The target was a MoaD/ThiS family protein from Nonomuraea. Its binding site lay across a set of strands, bordered by loops and a stretch of helix.

Target sequence: MALGKVRYWAAAKQAAGVAEETFEAATLGELMTKITENRAELARIVSRSSFLIDGSPVGKRPHDEVPLGDGVTVEVLPPFAGG

The starting design was a 64-residue minibinder with two helices: DSREKKKFLREVIKETQSYLNQLKAKKKKAKKKGGKKKAEAALAEEIAEARELLRFLRRLLRSV

This is the structural model for those sequences.
Amino acid sequence: MALGKVRYWAAAKQAAGVAEETFEAATLGELMTKITENRAELARIVSRSSFLIDGSPVGKRPHDEVPLGDGVTVEVLPPFAGG
Amino acid sequence: DSREKKKFLREVIKETQSYLNQLKAKKKKAKKKGGKKKAEAALAEEIAEARELLRFLRRLLRSV
């Protein structure tokens, strides 16, 4: 279980209602579940978002297999569908 | 690998810039038609947030 900070950008920030919040989670998958609980609009954005873990992209790894360490910062980068 | 990290960041920066350009155009149209002040304020806020993200991504790309 890690204590960290998630930061929301642009549309994700608007949907979350905050720019950042602290969390406790062991994996990215657990974090995604916690932040989207009872937050339908945020859930829609997060499902299409990219993520940075301490500045590094997650890529195509299954989220439940991505560990989070204490003091981590996760960035939520919403999709920008052009046009 | 830093090459893949840079590639990812360049792609997101490009998408963010394109979105920012679309917002600016939308705001210009809204102002020209005498649109509601709420709509213009919302667009201005979206523009500011997109600029903030772009600044962050560019700074991050420089550090790779």
């Amino acid at each position: 279980m890690a204590l960290g900070k998630v930061r929301y950008w642009a549309a994700a920030k608007q949907a979350a209602g905050v720019a950042e919040e602290t969390f406790e989670a062991a994996t990215l998958g657990e974090l995604m579940t916690k932040i989207t609980e009872n937050r339908a609009e945020l859930a829609r954005i997060v499902s299409r978002s990219s993520f940075l873990i301490d500045g590094s992209p997650v890529g195509k790894r299954p989220h439940d297999e991505v560990p989070l360490g204490d003091g981590v910062t996760v960035e939520v980068l919403p999709p920008f569908a052009g046009g | 690998d830093s090459r893949e990290k840079k590639k990812f960041l360049r792609e997101v920066i490009k998408e963010t810039q394109s979105y920012l350009n679309q917002l600016k155009a939308k705001k210009k149209k809204a102002k020209k038609k005498g649109g509601k002040k709420k709509a213009e304020a919302a667009l201005a806020e979206e523009i500011a947030e997109a600029r903030e993200l772009l600044r962050f991504l560019r700074r991050l790309l420089r550090s790779v």

The target's strands offered the nonpolar side chains of W9, L52 and L77, its loops added P57 and F80, and its helix supplied a polar edge at K13 and Q14. All structures and binding outcomes here were computed, and none was measured.

The starting design served as the first running best. With Y19I, E52Q and F56Y, predicted binding came out far weaker. Binder Y19 had rested against target F80, and F56 against target W9, L52 and E75, while E52 only grazed the site. Losing one ring or adding a hydroxyl to the other may have spoiled the packing, but the mutant could not be placed reliably.

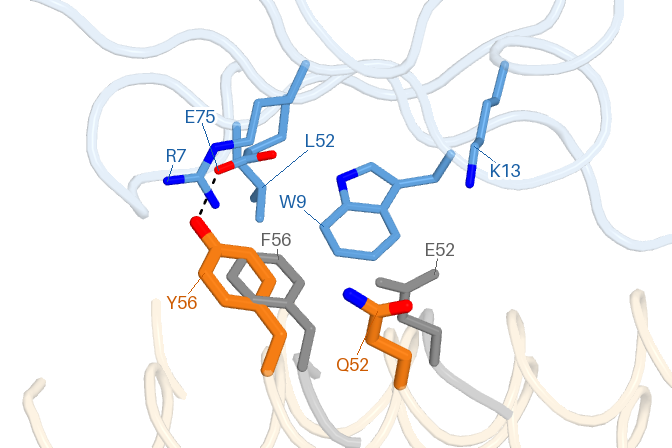
Binder F56Y and E52Q near target W9, K13, L52 and E75, with old side chains gray, new ones orange and target residues blue. The close-ups each come from a single predicted structure, whose polar contacts are dashed; the discussion ignores those that don't recur across predictions.

Judged against the running best, the E49M, L53K, F56D mutant's modelled hold was far looser. In the second helix, E49 had hydrogen-bonded to target Q14, and L53 had lain against target W9 and F80. No trustworthy pose emerged, plausibly because charges at 53 and 56 would have to shed water to meet this greasy surface.

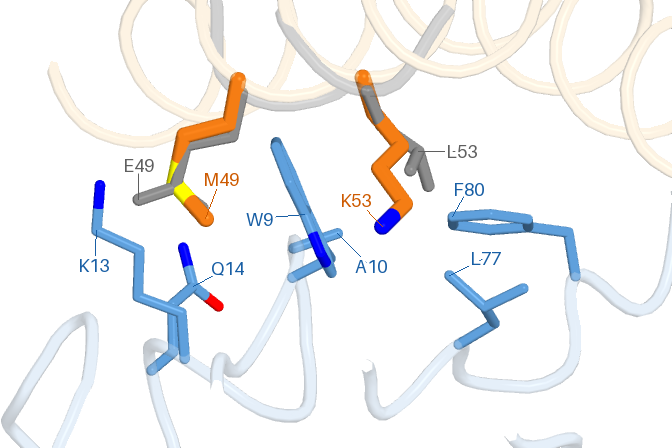
Binder L53K and E49M, overlaid on the earlier pose, near target W9, Q14 and F80.

Computationally, the binder carrying E15Y, Q22I and F56I bound very unfavorably compared with the running best. Of the replaced residues, only F56 had made substantial contact. Branched isoleucine may have been a poor substitute for its flat ring beside target W9, though the new arrangement was too uncertain to tell.

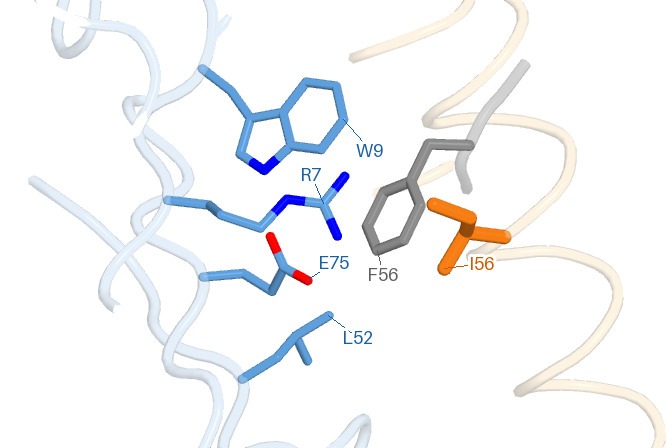
Binder F56I near target R7, W9, L52 and E75.

With E15Q, Y19V and E49A, predicted binding came out about equal to the running best, which was retained. Binder Q15 made no lasting contact, and V19 still reached target F80. A49 gave up the hydrogen bond to target Q14 and settled against target A10, while binder E52 gained a salt bridge to target K13, perhaps in compensation.

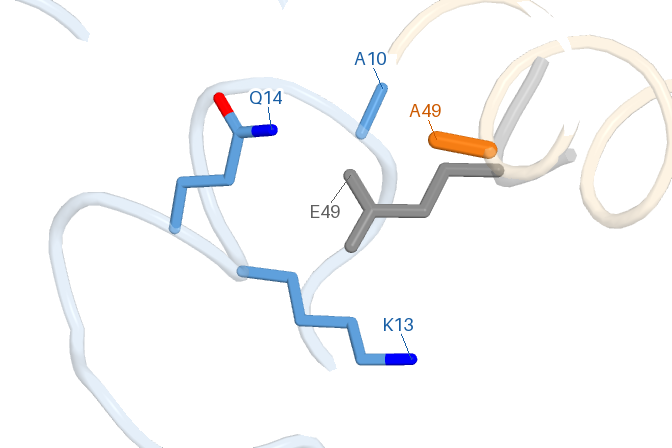
Binder E49A near target A10, K13 and Q14.

Against the running best, the F8L, Q22D, E52I mutant had a much looser predicted hold. In the first helix, F8 had spanned target S50, L52, P57 and L77, whereas leucine reached only P57. D22 stayed clear of the target, and binder T16 lost its packing and E49 its hydrogen bond. New contacts, including I52 on target W9, apparently could not make up the difference.

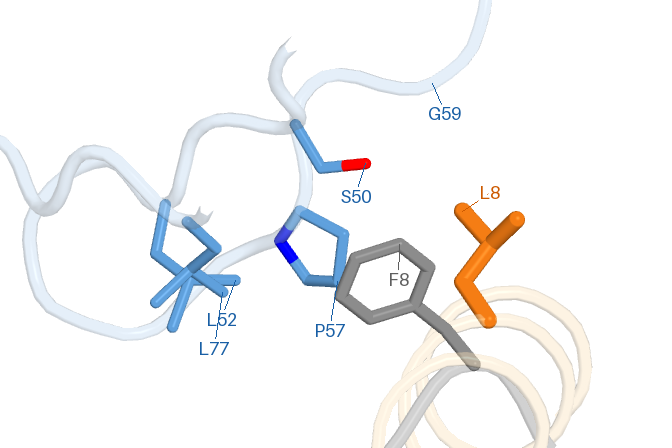
Binder F8L near target S50, L52, P57 and L77.

The binder carrying Y19F, E49K and L53K was computed to bind far less favorably than the running best. Its position on the target was unresolved. Lysine at 53 would have brought charge against target W9 and F80, and lysine at 49 might have been repelled by target K13.

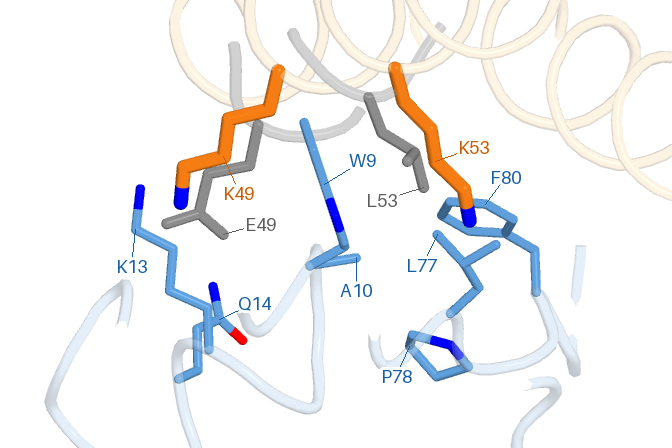
Binder L53K and E49K near target W9, K13, Q14 and F80.

With E11T, F56L and L60N, modelled binding came out weaker than for the running best. T11 lay off the interface and N60 still met target G55, but L56 kept target W9 and E75 while losing L52. Binder F8 also slipped off target L52 and L77, and T16 off target F80. This thinner packing seemed to outweigh gains such as a salt bridge from E49 to target K13.

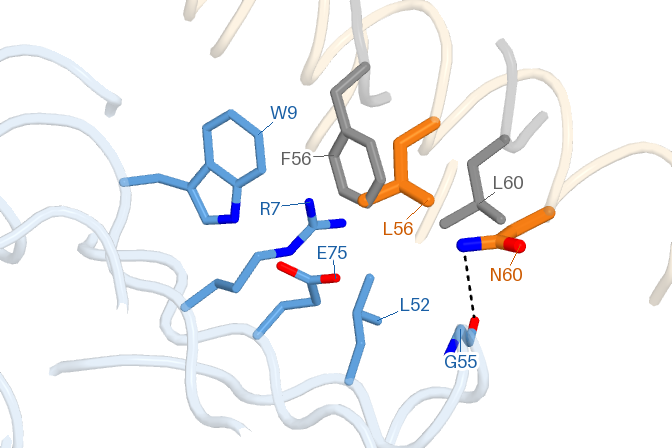
Binder F56L and L60N near target W9, L52, G55 and E75.

Judged against the running best, the F8L, E52I, F56W mutant's predicted hold was far looser. Both binder rings touching target L52 had changed, one to a smaller side chain and one to a larger. A gap and a clash were both possible, but there was no dependable pose to inspect.

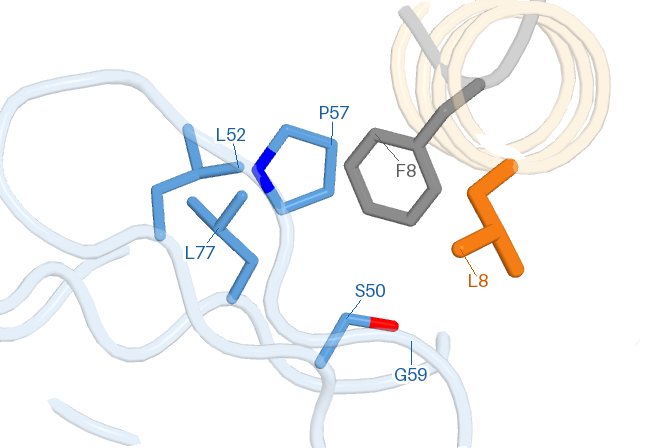
Binder F8L near target S50, L52, P57 and L77.

Computationally, the binder carrying F8Y, E49Q and L60I bound much less favorably than the running best. It found no convincing seat. Tyrosine's hydroxyl may have suited the patch around target L52 and L77 poorly, although the lost charge at 49 or altered branching beside target G55 could also have mattered.

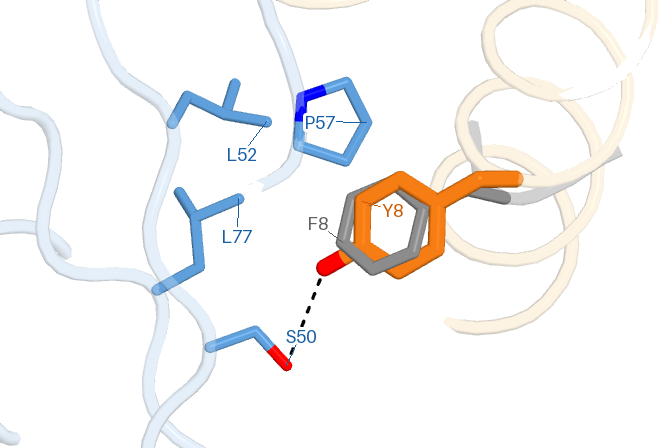
Binder F8Y near target S50, L52, P57 and L77.

With E46L, E49Y and F56W, predicted binding came out far weaker than for the running best. Two binder carboxylates near target Q14 had gone, and bulkier rings stood at 49 and 56. Crowding along the second helix was a reasonable guess, though the new contacts could not be established.

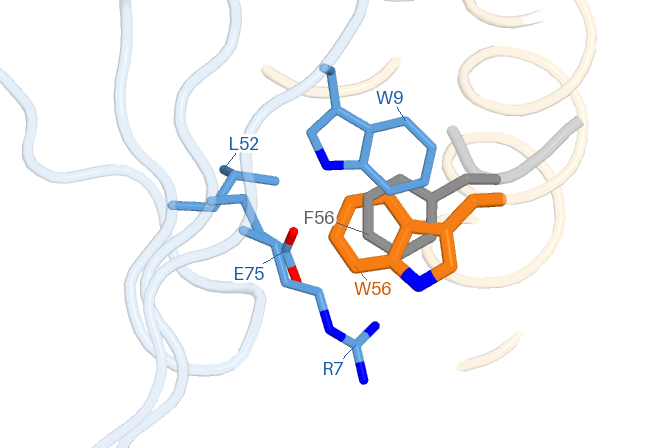
Binder F56W near target R7, W9, L52 and E75.

Relative to the running best, the E15F, L53K, F56L mutant's computed hold was much looser. Binder E15 had only brushed target F80, whereas L53 and F56 had both covered target W9. Once again a lysine at 53 accompanied an undefined pose, suggesting that this aromatic patch tolerated charge badly.

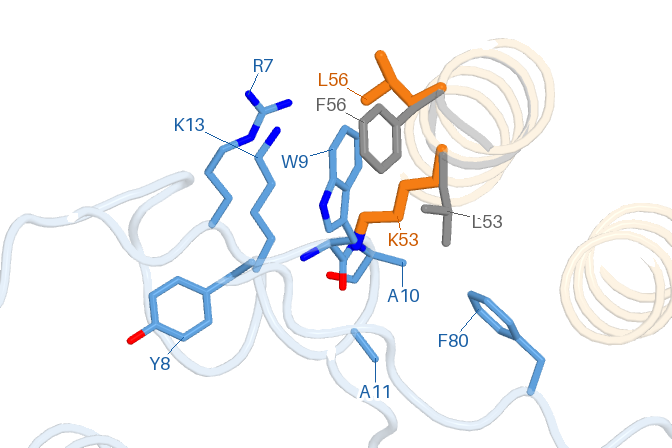
Binder L53K and F56L, overlaid on the earlier pose, near target R7, W9 and F80.

Computationally, the binder carrying L9F, T16V and E46Q bound favorably compared with the running best, and replaced it. Binder L9 had made no steady contact, but phenylalanine reached target L52 and P57, probably extending the nonpolar patch beside binder F8. V16 met target F80 with a methyl in place of threonine's hydroxyl, and Q46 still only skimmed target Q14. Binder E49 now lay against target W9 and moved its hydrogen bond from target Q14 to the backbone of A10. All three mutations went forward, their separate contributions unknown.

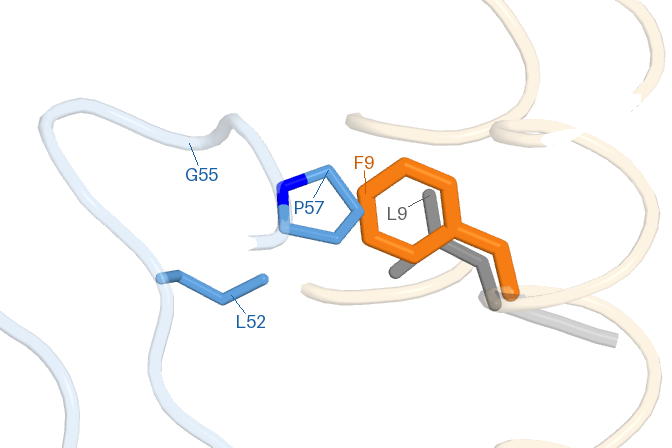
Binder L9F near target L52, G55 and P57.

With K5T, K36S and F56L added, predicted binding came out stronger than for the running best, and this mutant took its place. T5 kept the contact with target P57, and S36 sat in the binder's loop, off the interface. F56 had by then leaned only on target E75, and leucine merely grazed target R7, W9 and E75, while binder L53 gained target L77. F56L had earlier appeared in weaker mutants; perhaps binder F9, now covering target L52, made the ring at 56 dispensable.

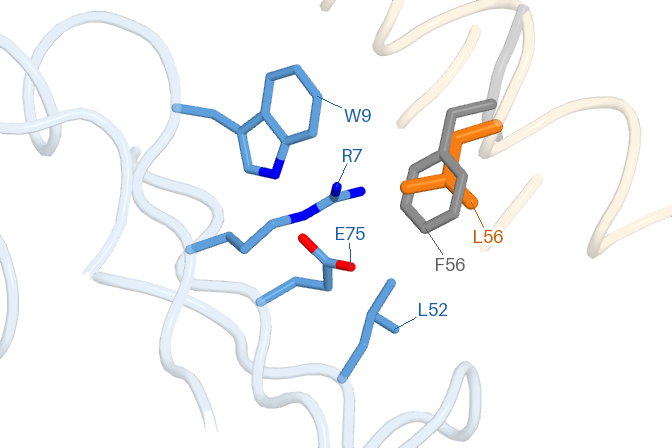
Binder F56L near target R7, W9, L52 and E75.

Judged against this running best, the K14R, E40V, R51K mutant's modelled hold was neither firmer nor looser. None of these helical positions steadily touched the target before or after, which fitted the result. The mutations were not kept.

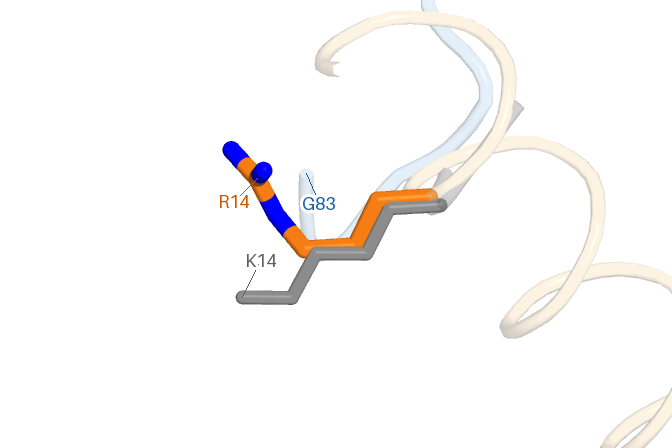
Binder K14R with target G83.

The binder carrying Y19F, E49R and L53K was computed to bind far less favorably than the running best. Y19 had touched target A10 and F80, E49 had bonded to the target's backbone, and L53 had bridged target W9, L77 and F80. No reliable pose remained. Charge at 53 was again the suspect, although L53K was never tested alone.

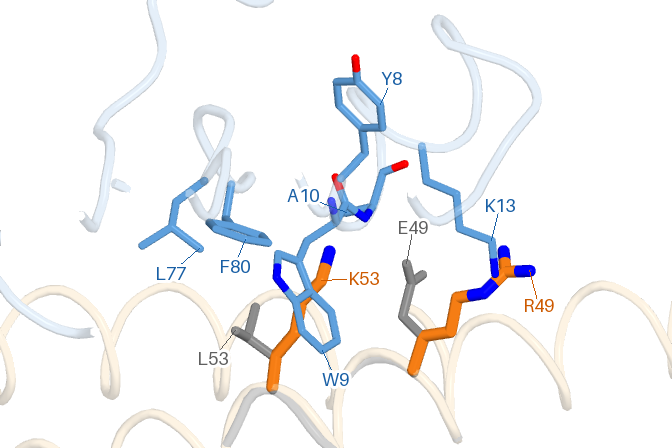
Binder L53K and E49R, overlaid on the earlier pose, near target W9, A10, L77 and F80.

With E15L, E49D and L53I, predicted binding came out far weaker than for the running best. L15 scarcely reached target F80, where glutamate had packed. The shorter D49 formed a salt bridge with target K13 but lost target W9 and the backbone bond to A10. I53 lost target L77 and Y19 lost target A10, though L56 settled onto target W9. Even with charge conserved at 49 and hydrophobicity at 53, length and shape appeared to matter.

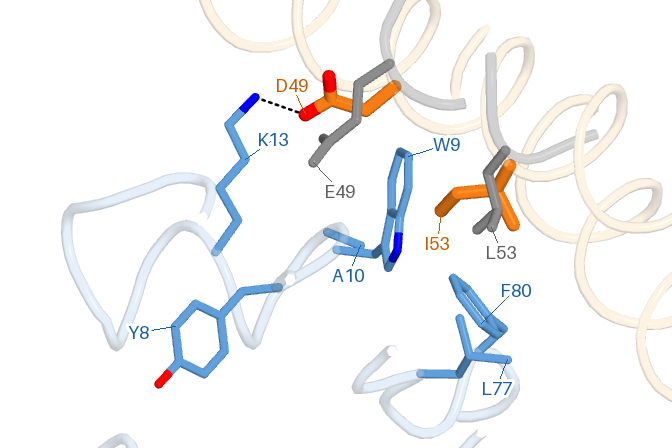
Binder L53I and E49D near target W9, A10, K13, L77 and F80.

The best design overall carried K5T, L9F, T16V, K36S, E46Q and F56L. Its interface was modelled with confidence, and its predicted binding was far better than at the start.

Final sequence: DSRETKKFFREVIKEVQSYLNQLKAKKKKAKKKGGSKKAEAALAEQIAEARELLRLLRRLLRSV

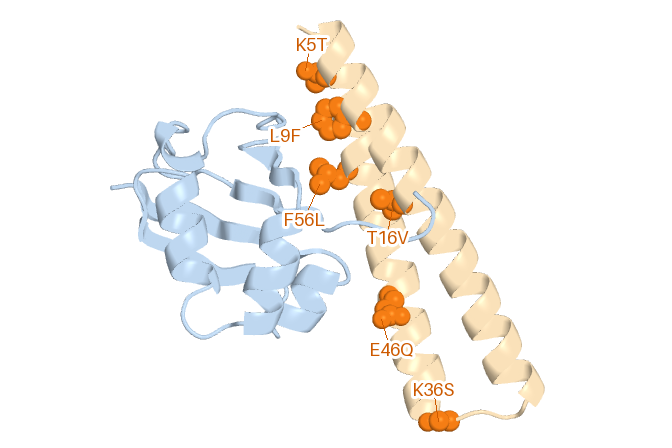
The final complex, with the target pale blue, the binder pale orange and side chains that differ from the start as orange spheres.

Taken together, the predictions favored nonpolar cover from both helices, though grouped mutations left each position's preference an inference. On the first helix, that meant phenylalanines at 8 and 9 over target L52 and P57, with E15, V16 and Y19 gathered around target F80; valine at 19 was tolerated in one combination. On the second, it meant leucine at 53 across target W9, L77 and F80, leucine at 60 beside target G55, and glutamates at 49 and 52 along target W9. E49 also reached the target's backbone at A10, although alanine had been tolerated at 49 earlier. Position 56 depended on context, with leucine faring well only in a design that already had F9.

The predictions disfavored combinations that put lysine at 53, replaced F8, placed a larger ring, isoleucine or aspartate at 56, or traded close packing for a salt bridge at the polar edge.